The binder covered a patch on a beta-fructofuranosidase from Pseudobutyrivibrio sp. 49 where the end of a short helix, parts of several strands and a cluster of loops came together. This surface offered exposed backbone, leucine side chains, small polar groups and charges of both signs. The binder was a minibinder of 94 residues that faced the patch mainly with its own strands. Everything said here about structures and binding came from computed predictions, with nothing measured.

Target sequence: METDGERLFIVGWNGTKVGHADDAEYDWGGNMVTHELIQAKDGSLSPVMVNEVEASMTNSLAVAPEKMTESIKSDDNTLNFAGEEYEVAGFKKLLGSYIVSGKFKNFDENGMFGFAFNLDSENVGKLNIVFNAANKRIEFYNTDNIMAEVPQSYVDYDFGKMDELDVKMVIADGVVSMYVNNDIVFTERMYLSQGLEWGIFSVKSKVSVEDLKVYK

Starting binder sequence: GYKLKVIIPTKDGDVVKEFSLDKVKDIKNTEVDIDSVDPAEKTITLVFFDDAINQIVEKIKVPIEDYDEFVKDGVNVDEVKKEGDTLIVKLKKN

Co-folded model of the target and the binder:
């Protein structure tokens, strides 16, 4: 645990992979990943985005899907997923570092939704971060077959009865760090989170994404 | 390798800064954008992405002399040109 005298930080190591390929083995390199810690009234510590990271990305981008399942209703910075078999809102690629923020609301208690990266021609992601309410997890799948495969990694998070998931997701140097409700962070190596089309999806789950914003 | 020219518009004319792109292997498949800004160092970082291998291959820090004025409302890439072995990137403030 690190400090600058008034602020607390946790520093971790996120490994690199051979040839910078998401399906390769880890090599001896890595990126330092830093999270700020804030203290709740009960004394517990929660990870949040370091303010300096957010400040380094100054361009607000218009958030408009390039492709979108017809059942999704879009209004300004809000996407409403109807709960069909598979619904996805796909966005154009972003080459550099970026932040996605938004609030997932009105979701089914056993819902399944999240972020998809490296979208194929049918708007299906090759890498997926999944809020899986039935499993009480945030899960990472390094596969497009999230219904039949096991997750590569996960964190426990029992969110199904919560009112909202306030998400801030920073993507830099092939690492995704997703902060939820100033409560938990999910960090994963994902080279294909940059420079390829990405999206927000749901599977048989009603969910709204409100206040959706992207910064570069 | 390849060469990078970064054009920064100012009220007194364009400032041109030159860099080597040592890790870019094929300029035809290379895209560039702004990665981040650093108010303390007064720099912007450009990121170079190789579409053929789907990887970030190089980052270049570009010092900005009148940083606060140029970056205060945001900064973007205005134009990218590929001329021979040189990648030319013109920046603009928002």
């Amino acid at each position: 645990m690190e400090t600058d005298g008034e602020r607390l930080f946790i520093v971790g190591w996120n490994g690199t992979k051979v040839g910078h390929a998401d399906d390769a083995e880890y090599d001896w390199g890595g990126n330092m990943v830093t999270h700020e810690l804030i203290q709740a009234k009960d004394g517990s510590l929660s990870p949040v985005m370091v303010n300096e990271v957010e400040a380094s990305m100054t361009n607000s981008l218009a958030v408009a899907p390039e492709k979108m399942t017809e059942s999704i209703k879009s209004d300004d910075n809000t996407l409403n997923f109807a709960g069909e078999e598979y619904e996805v809102a796909g966005f154009k690629k972003l080459l550099g570092s970026y932040i996605v923020s938004g609030k997932f609301k009105n979701f089914d208690e056993n819902g399944m939704f999240g972020f998809a990266f490296n979208l194929d021609s049918e708007n299906v992601g090759k890498l997926n971060i999944v809020f899986n309410a039935a499993n009480k997890r945030i899960e990472f799948y390094n596969t497009d077959n999230i219904m039949a495969e096991v997750p590569q990694s996960y964190v426990d998070y029992d969110f199904g009865k919560m009112d909202e998931l306030d998400v801030k997701m920073v993507i830099a140097d092939g690492v995704v760090s997703m902060y939820v409700n100033n409560d938990i962070v999910f960090t994963e190596r994902m080279y294909l989170s940059q420079g390829l089309e990405w999206g927000i999806f749901s599977v048989k789950s009603k969910v709204s994404v409100e206040d959706l914003k992207v910064y570069k | 390798g390849y060469k990078l020219k970064v054009i920064i518009p100012t009220k007194d004319g364009d400032v041109v800064k030159e860099f080597s792109l040592d890790k870019v292997k094929d300029i035809k498949n290379t895209e560039v954008d702004i990665d981040s800004v650093d108010p303390a160092e007064k720099t912007i970082t450009l990121v170079f992405f190789d579409d053929a291998i789907n990887q970030i291959v190089e980052k270049i820090k570009v010092p900005i002399e009148d940083y606060d004025e140029f970056v205060k409302d945001g900064v973007n890439v205005d134009e990218v040109k590929k001329e021979g072995d040189t990648l030319i990137v013109k920046l603009k403030k928002n």

In the starting model, the binder's third strand ran from E31 to V37, passing the target's K93, L95, K216, S97 and S56. The binder's F49 and N54 to I56 met the target's loops, notably the one from Q194 to L196, and its K59 paired with the target's D173. The binder's V75 and N94 both reached the target's N59. Each candidate was made from the reference, meaning the best design so far, and compared with it. The starting binder was the first reference.

The first candidate, D35H, was predicted to be harmful. In the binder's third strand, D35 had formed hydrogen bonds with both the backbone and the side chain of the target's S97. With histidine there, the binder could not be placed reliably on the target. A compact carboxylate is well suited to accepting bonds from a backbone NH and a neighboring hydroxyl, and the bulkier ring probably could not copy that arrangement.

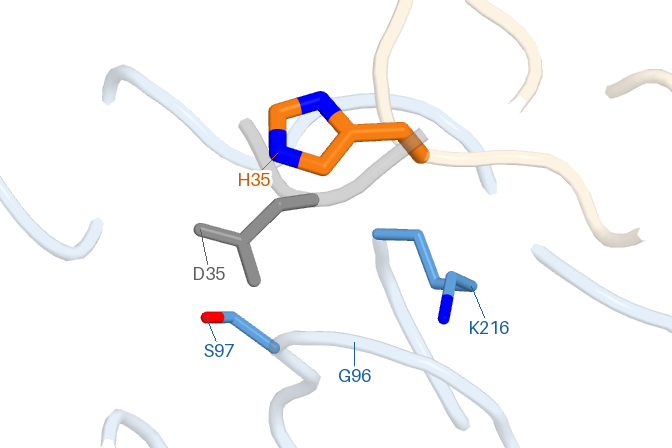
D35H is shown with the old side chain in gray, the new one in orange and the target's G96, S97 and K216 in blue. In every panel, a dashed line is a polar contact in that particular model; the text counts only contacts that most of the models share.

E31R was predicted to do harm. The binder's E31, further back along the same strand, had made a salt bridge with the target's K93 and rested against L95. The arginine candidate gave no dependable model of the complex. Reversing the charge would set a positive group beside a lysine, a likely reason for the loss.

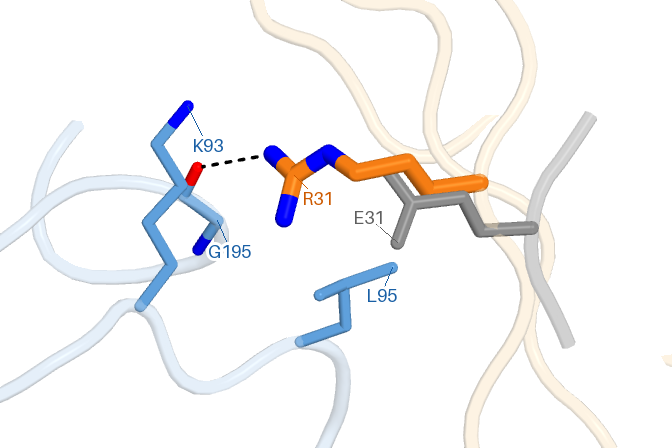
E31R appears with the target's K93, L95 and G195.

For N94L, the prediction was harmful. N94, the binder's C-terminal residue, had formed a hydrogen bond with the target's N59. Leucine is similar in size but has no polar side-chain atoms with which to make that bond. The candidate's position on the target was uncertain, so the role of the missing amide could only be inferred.

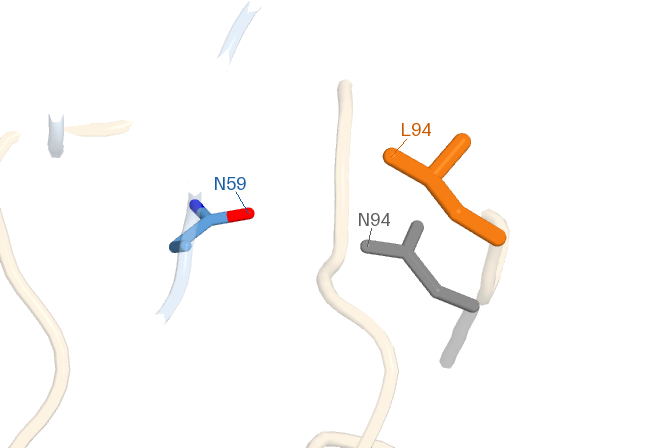
N94L is drawn beside the target's N59.

I56M was predicted to be helpful and became the reference. In the binder's fifth strand, I56 had leaned on the target's Q194. Methionine kept that contact and also reached the target's D173. Its longer, flexible chain plausibly covered more of the surface between these residues in this version of the binder.

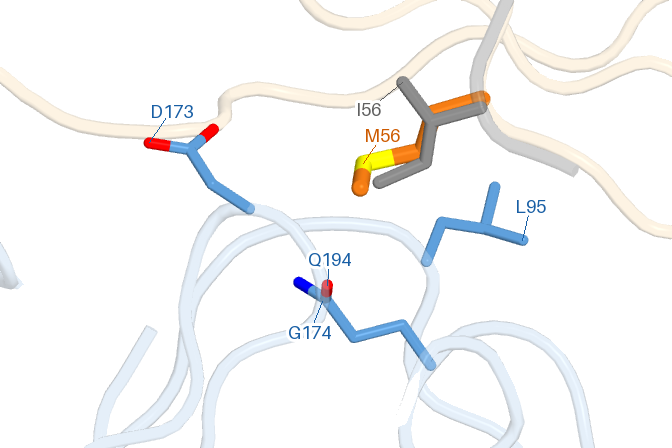
I56M is shown among the target's L95, D173, G174 and Q194.

The combination M56I/V75L/T86K was predicted to be very harmful. It removed the methionine that touched the target's D173 and Q194, and enlarged the binder's residue 75, whose backbone had bonded to the target's N59. The binder's T86, in the seventh strand, had no lasting contact with the target. No trustworthy complex emerged, and the damage could not be divided among the three changes.

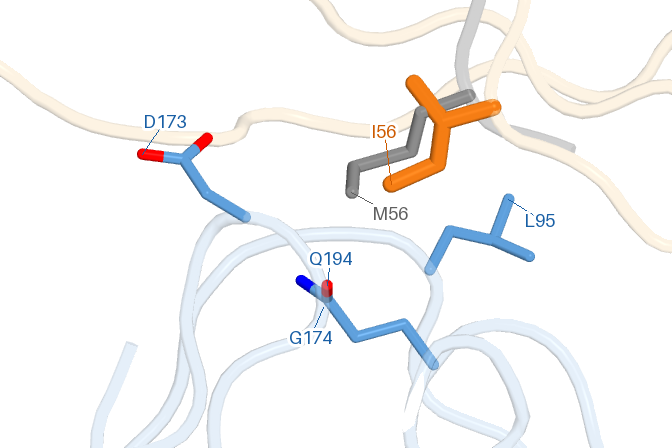
The M56I change of this candidate is shown with the target's L95, D173, G174 and Q194.

V47I/N54D/M56I was likewise predicted to do serious harm. The binder's V47, in the fourth strand, had only grazed the target's L95 and G96, and its N54 had brushed L196. The candidate added bulk at the first position, put a charge near a leucine at the second and again gave up the methionine. Its placement on the target was unreliable, and no single change could be blamed.

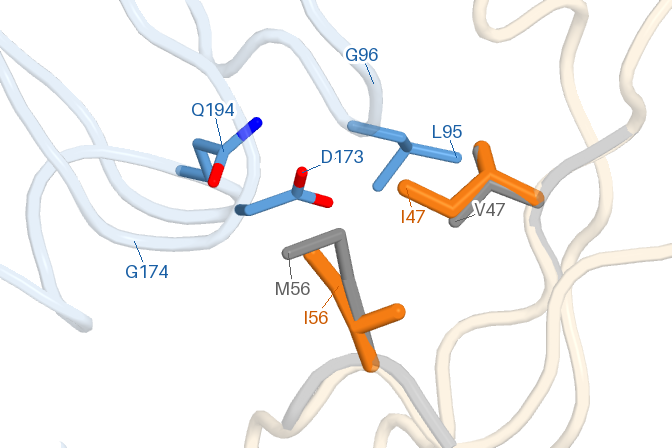
V47I and M56I are laid onto the reference's pose, near the target's L95, G96, D173, G174 and Q194.

V71Q was predicted to be harmless but brought no clear gain, so the reference stayed. V71, on the binder's helix, had made only slight contact with the target's T58, whereas glutamine formed a hydrogen bond with it. A new bond need not improve a design, perhaps because exposed polar groups give up bonds to water in order to make it.

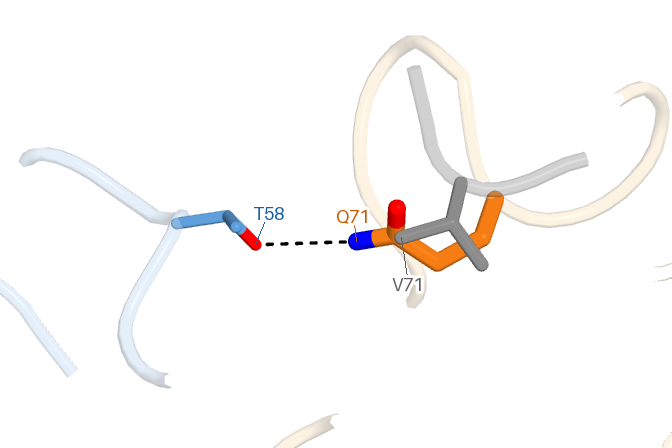
V71Q is pictured next to the target's T58.

With D35E, severe harm was predicted. Glutamate kept the charge of the binder's D35 and added just one methylene group, yet no credible bound arrangement was found. Together with the histidine result, this suggested that the hydrogen bonds to the target's S97 depended on the short reach of aspartate, and that negative charge alone was insufficient.

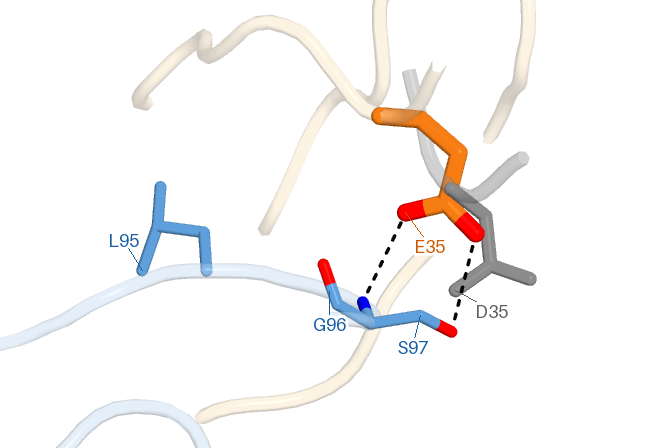
D35E is shown against the target's L95, G96 and S97.

S36R/V37T was predicted to help, and both changes were carried forward. In the binder's third strand, S36 had rested on the target's S56. Arginine preserved that contact and added a salt bridge to the target's D173. Threonine at binder position 37 kept the backbone-to-backbone bond with the target's S56 and the contact with T58, while trading valine's packing against S56 for a hydrogen bond to its backbone. Elsewhere, the binder's F49 reached the target's Q194, and the backbone of its V75 bonded to T58. The new charge pair was an attractive explanation, but this candidate could not separate the two changes.

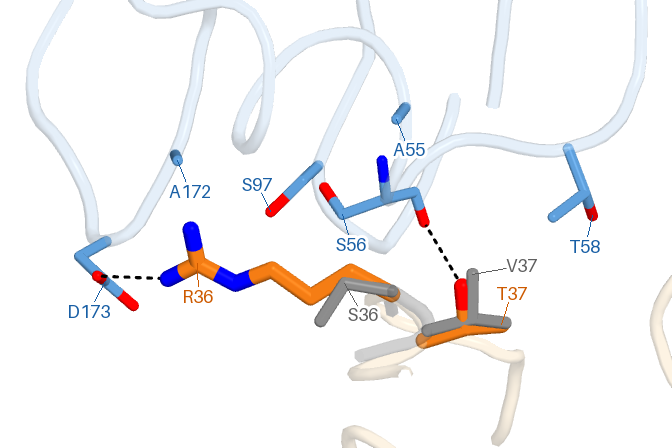
S36R and V37T are drawn with the target's A55, S56, T58, S97, A172 and D173.

V32E was predicted to be strongly harmful. The binder's V32 had only skimmed the target's L95, so its contacts did little to explain why the complex could no longer be modelled with confidence. Valine favors strands, and a charged replacement may have unsettled the third strand or sat poorly near the leucine.

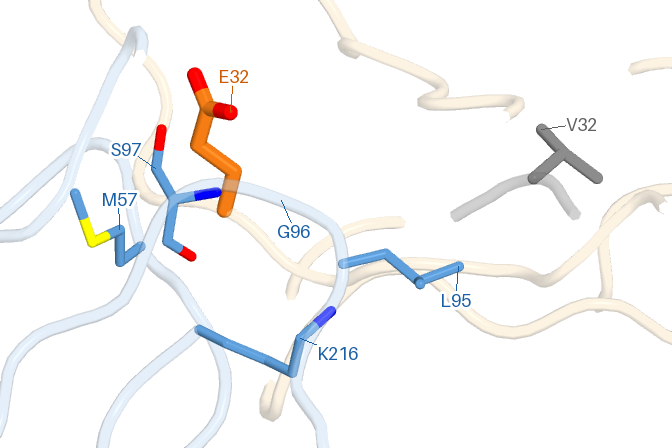
V32E is laid onto the reference's pose, alongside the target's M57, L95, G96, S97 and K216.

Considerable harm was predicted for F49L. From the binder's fourth strand, the phenylalanine ring had spanned the target's L95, Q194 and G195. Leucine reached only L95, and the binder shifted. The backbones of its I34 and T37 gained bonds to the target's K216, and T37 met N59. However, the binder's D33 lost its salt bridge to K216, E31 left the target's L95 and R36 left S56. The broad ring appeared to seat the binder across neighboring loops in a way that the smaller hydrophobic group could not.

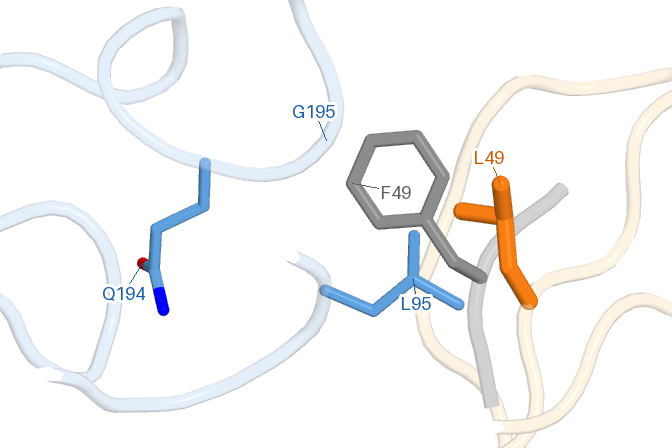
F49L is shown with the target's L95, Q194 and G195.

M56I, this time alone, was predicted to be helpful and gave the new reference. By now the binder's M56 touched the target's D173 but no longer Q194. Isoleucine returned to Q194, and the binder's V47 settled against the target's L95, although its T37 lost contact with T58 and its F49 with Q194. The earlier preference for methionine had thus reversed. One possible reason was that R36 now engaged D173, making methionine's reach toward it less useful. A change evidently had to be judged together with its neighbors.

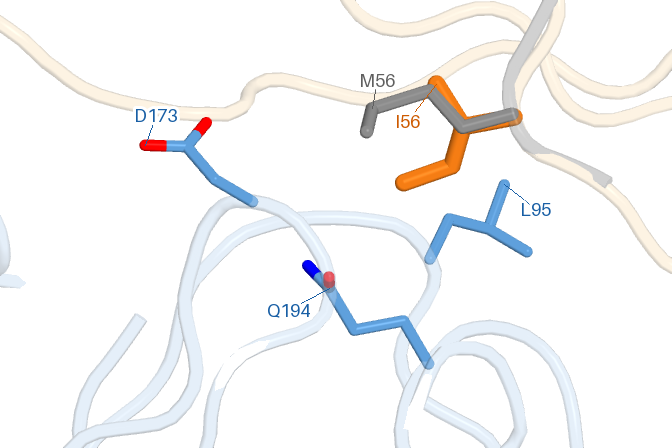
M56I is viewed with the target's L95, D173 and Q194.

D33N/K59L was predicted to be highly harmful. Asparagine at binder position 33 still lay against the target's L95 but lost the salt bridge to K216. Leucine at binder position 59, in the fifth strand, lost the salt bridge to the target's D173 and found no stable replacement. New contacts from the binder's I34, R36 and V47 to the target's K216, S97 and G96, respectively, did not compensate. The lost charge pairs were the likely cause, though their separate shares were unknown.

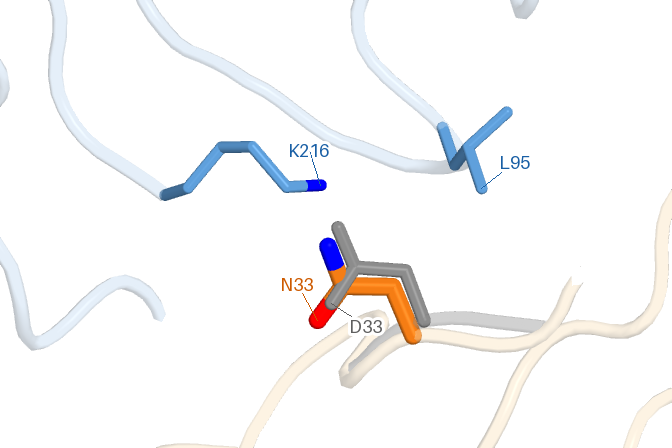
The D33N change of this candidate is shown by the target's L95 and K216.

The prediction for S20D/I27V/T37V was helpful, and all three changes entered the reference. Binder positions 20, in the second strand, and 27, in a loop, had no persistent target contact before or after. At position 37, valine kept the backbone pairing with the target's S56 and replaced threonine's extra hydrogen bond with packing against S56 and T58. The binder's E31 meanwhile lost touch with the target's L95. Only the change at 37 lay in the interface, but the other two could have acted through the binder's fold.

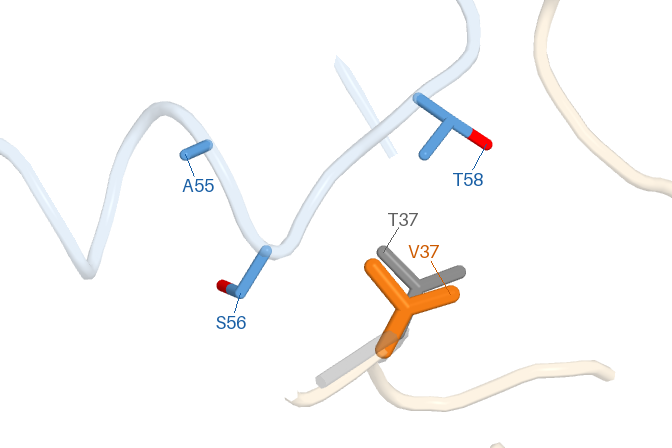
The T37V change of this candidate is drawn with the target's A55, S56 and T58.

G74W was predicted to be very harmful. G74, in a binder loop, had lightly touched the target's T58. Tryptophan pressed against the target's N59 and K216, and the binder's E31 and I34 gained contacts with L95 and K216, respectively. In exchange, the binder's R36 and V37 came away from the target's S56, breaking the backbone pairing there. The large ring seemed to have pried the end of the third strand off the target.

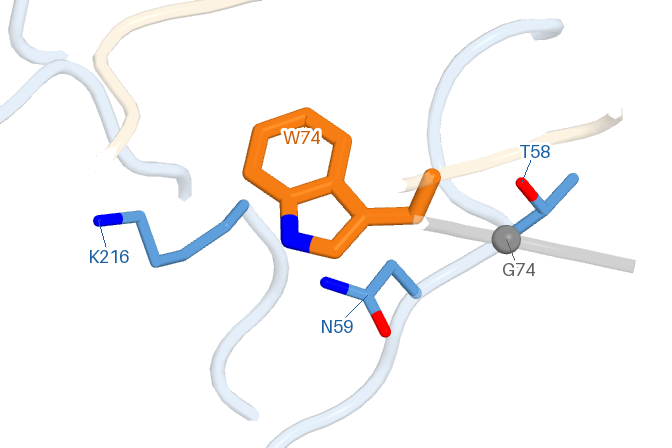
G74W appears with the target's T58, N59 and K216.

I56F was predicted to be harmful. Phenylalanine kept isoleucine's contact with the target's Q194 and extended to L95. The binder's E31 also regained L95, but its V47 lost that contact. The rigid ring may have crowded a space that the aliphatic side chains had fitted more comfortably.

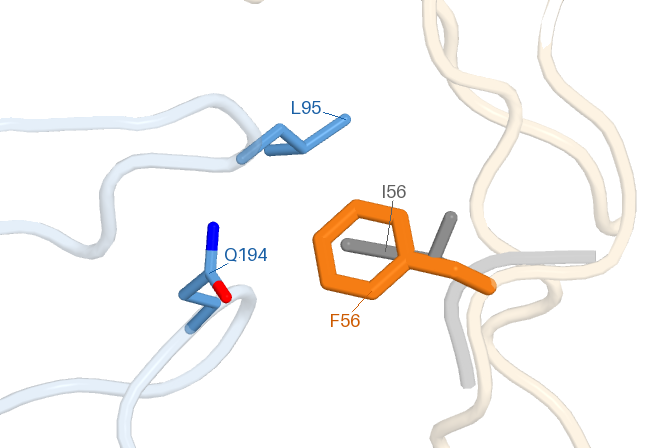
I56F is pictured with the target's L95 and Q194.

Harm was predicted for N94Q. Glutamine retained the amide of the binder's N94, but the hydrogen bond to the target's N59 gave way to a glancing contact. Renewed contact between the binder's E31 and the target's L95 did not offset this. Since leucine had also fared poorly, the position appeared to need both the amide and asparagine's shorter length.

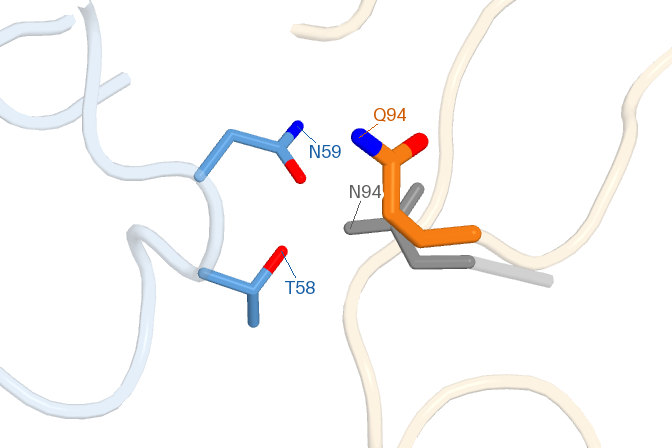
N94Q is shown near the target's T58 and N59.

V37T on its own was predicted to be severely harmful. Threonine kept the backbone pairing with the target's S56 and added a hydrogen bond to that backbone, but lost valine's packing against S56 and T58. The binder's V75 also lost its backbone bond to T58, while its I34 gained one to the target's K216. Because the two side chains have nearly the same shape, the comparison pointed to a preference for a methyl over a hydroxyl here. It also suggested that valine had contributed to the gain from S20D/I27V/T37V, and that arginine had driven the gain from S36R/V37T, although S36R was never tested alone.

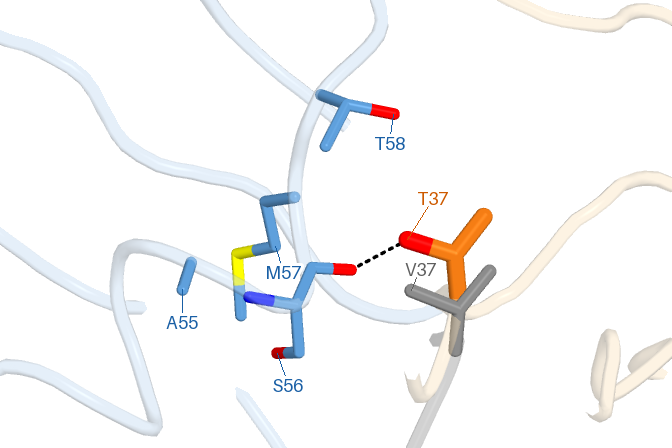
V37T is drawn against the target's A55, S56, M57 and T58.

The best design overall was therefore the S20D/I27V/T37V candidate, which differed from the starting binder by S20D/I27V/S36R. It was predicted to be far better than the start, and its interface was modelled with confidence.

Final binder sequence: GYKLKVIIPTKDGDVVKEFDLDKVKDVKNTEVDIDRVDPAEKTITLVFFDDAINQIVEKIKVPIEDYDEFVKDGVNVDEVKKEGDTLIVKLKKN

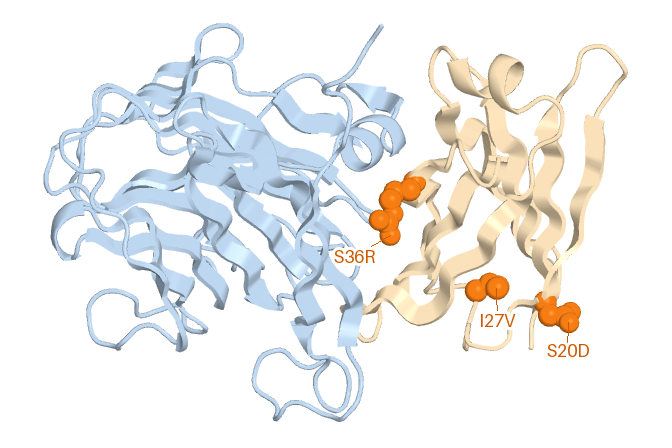
The whole final complex is shown with the target in pale blue, the binder in pale orange and the side chains that differ from the start as orange spheres.

For this target, the predictions favored a binder strand with complementary charges along its length. Acidic E31 and D33 faced the target's K93 and K216, with the binder's D51 also pairing with K93. Basic R36 and K59 met the target's D173. Short, precisely placed polar groups were preferred for hydrogen bonds: aspartate at binder position 35 for the target's S97, despite the like charge of D173 nearby, and asparagine at 94 for the target's N59.

The favored nonpolar groups were valine at binder position 37 against the target's S56 and T58, phenylalanine at 49 across L95 and G195, and an aliphatic side chain at 56 beside Q194, with isoleucine preferred in the later designs. The predictions argued against reversing the charge at binder position 31, neutralizing 33 and 59 together, introducing glutamate at 32, lengthening 35 or 94, shrinking 49, and placing large rings at 56 or 74. Additional contacts brought no predicted benefit when they came at the expense of the backbone pairing with the target's S56 or the ring spanning its loops.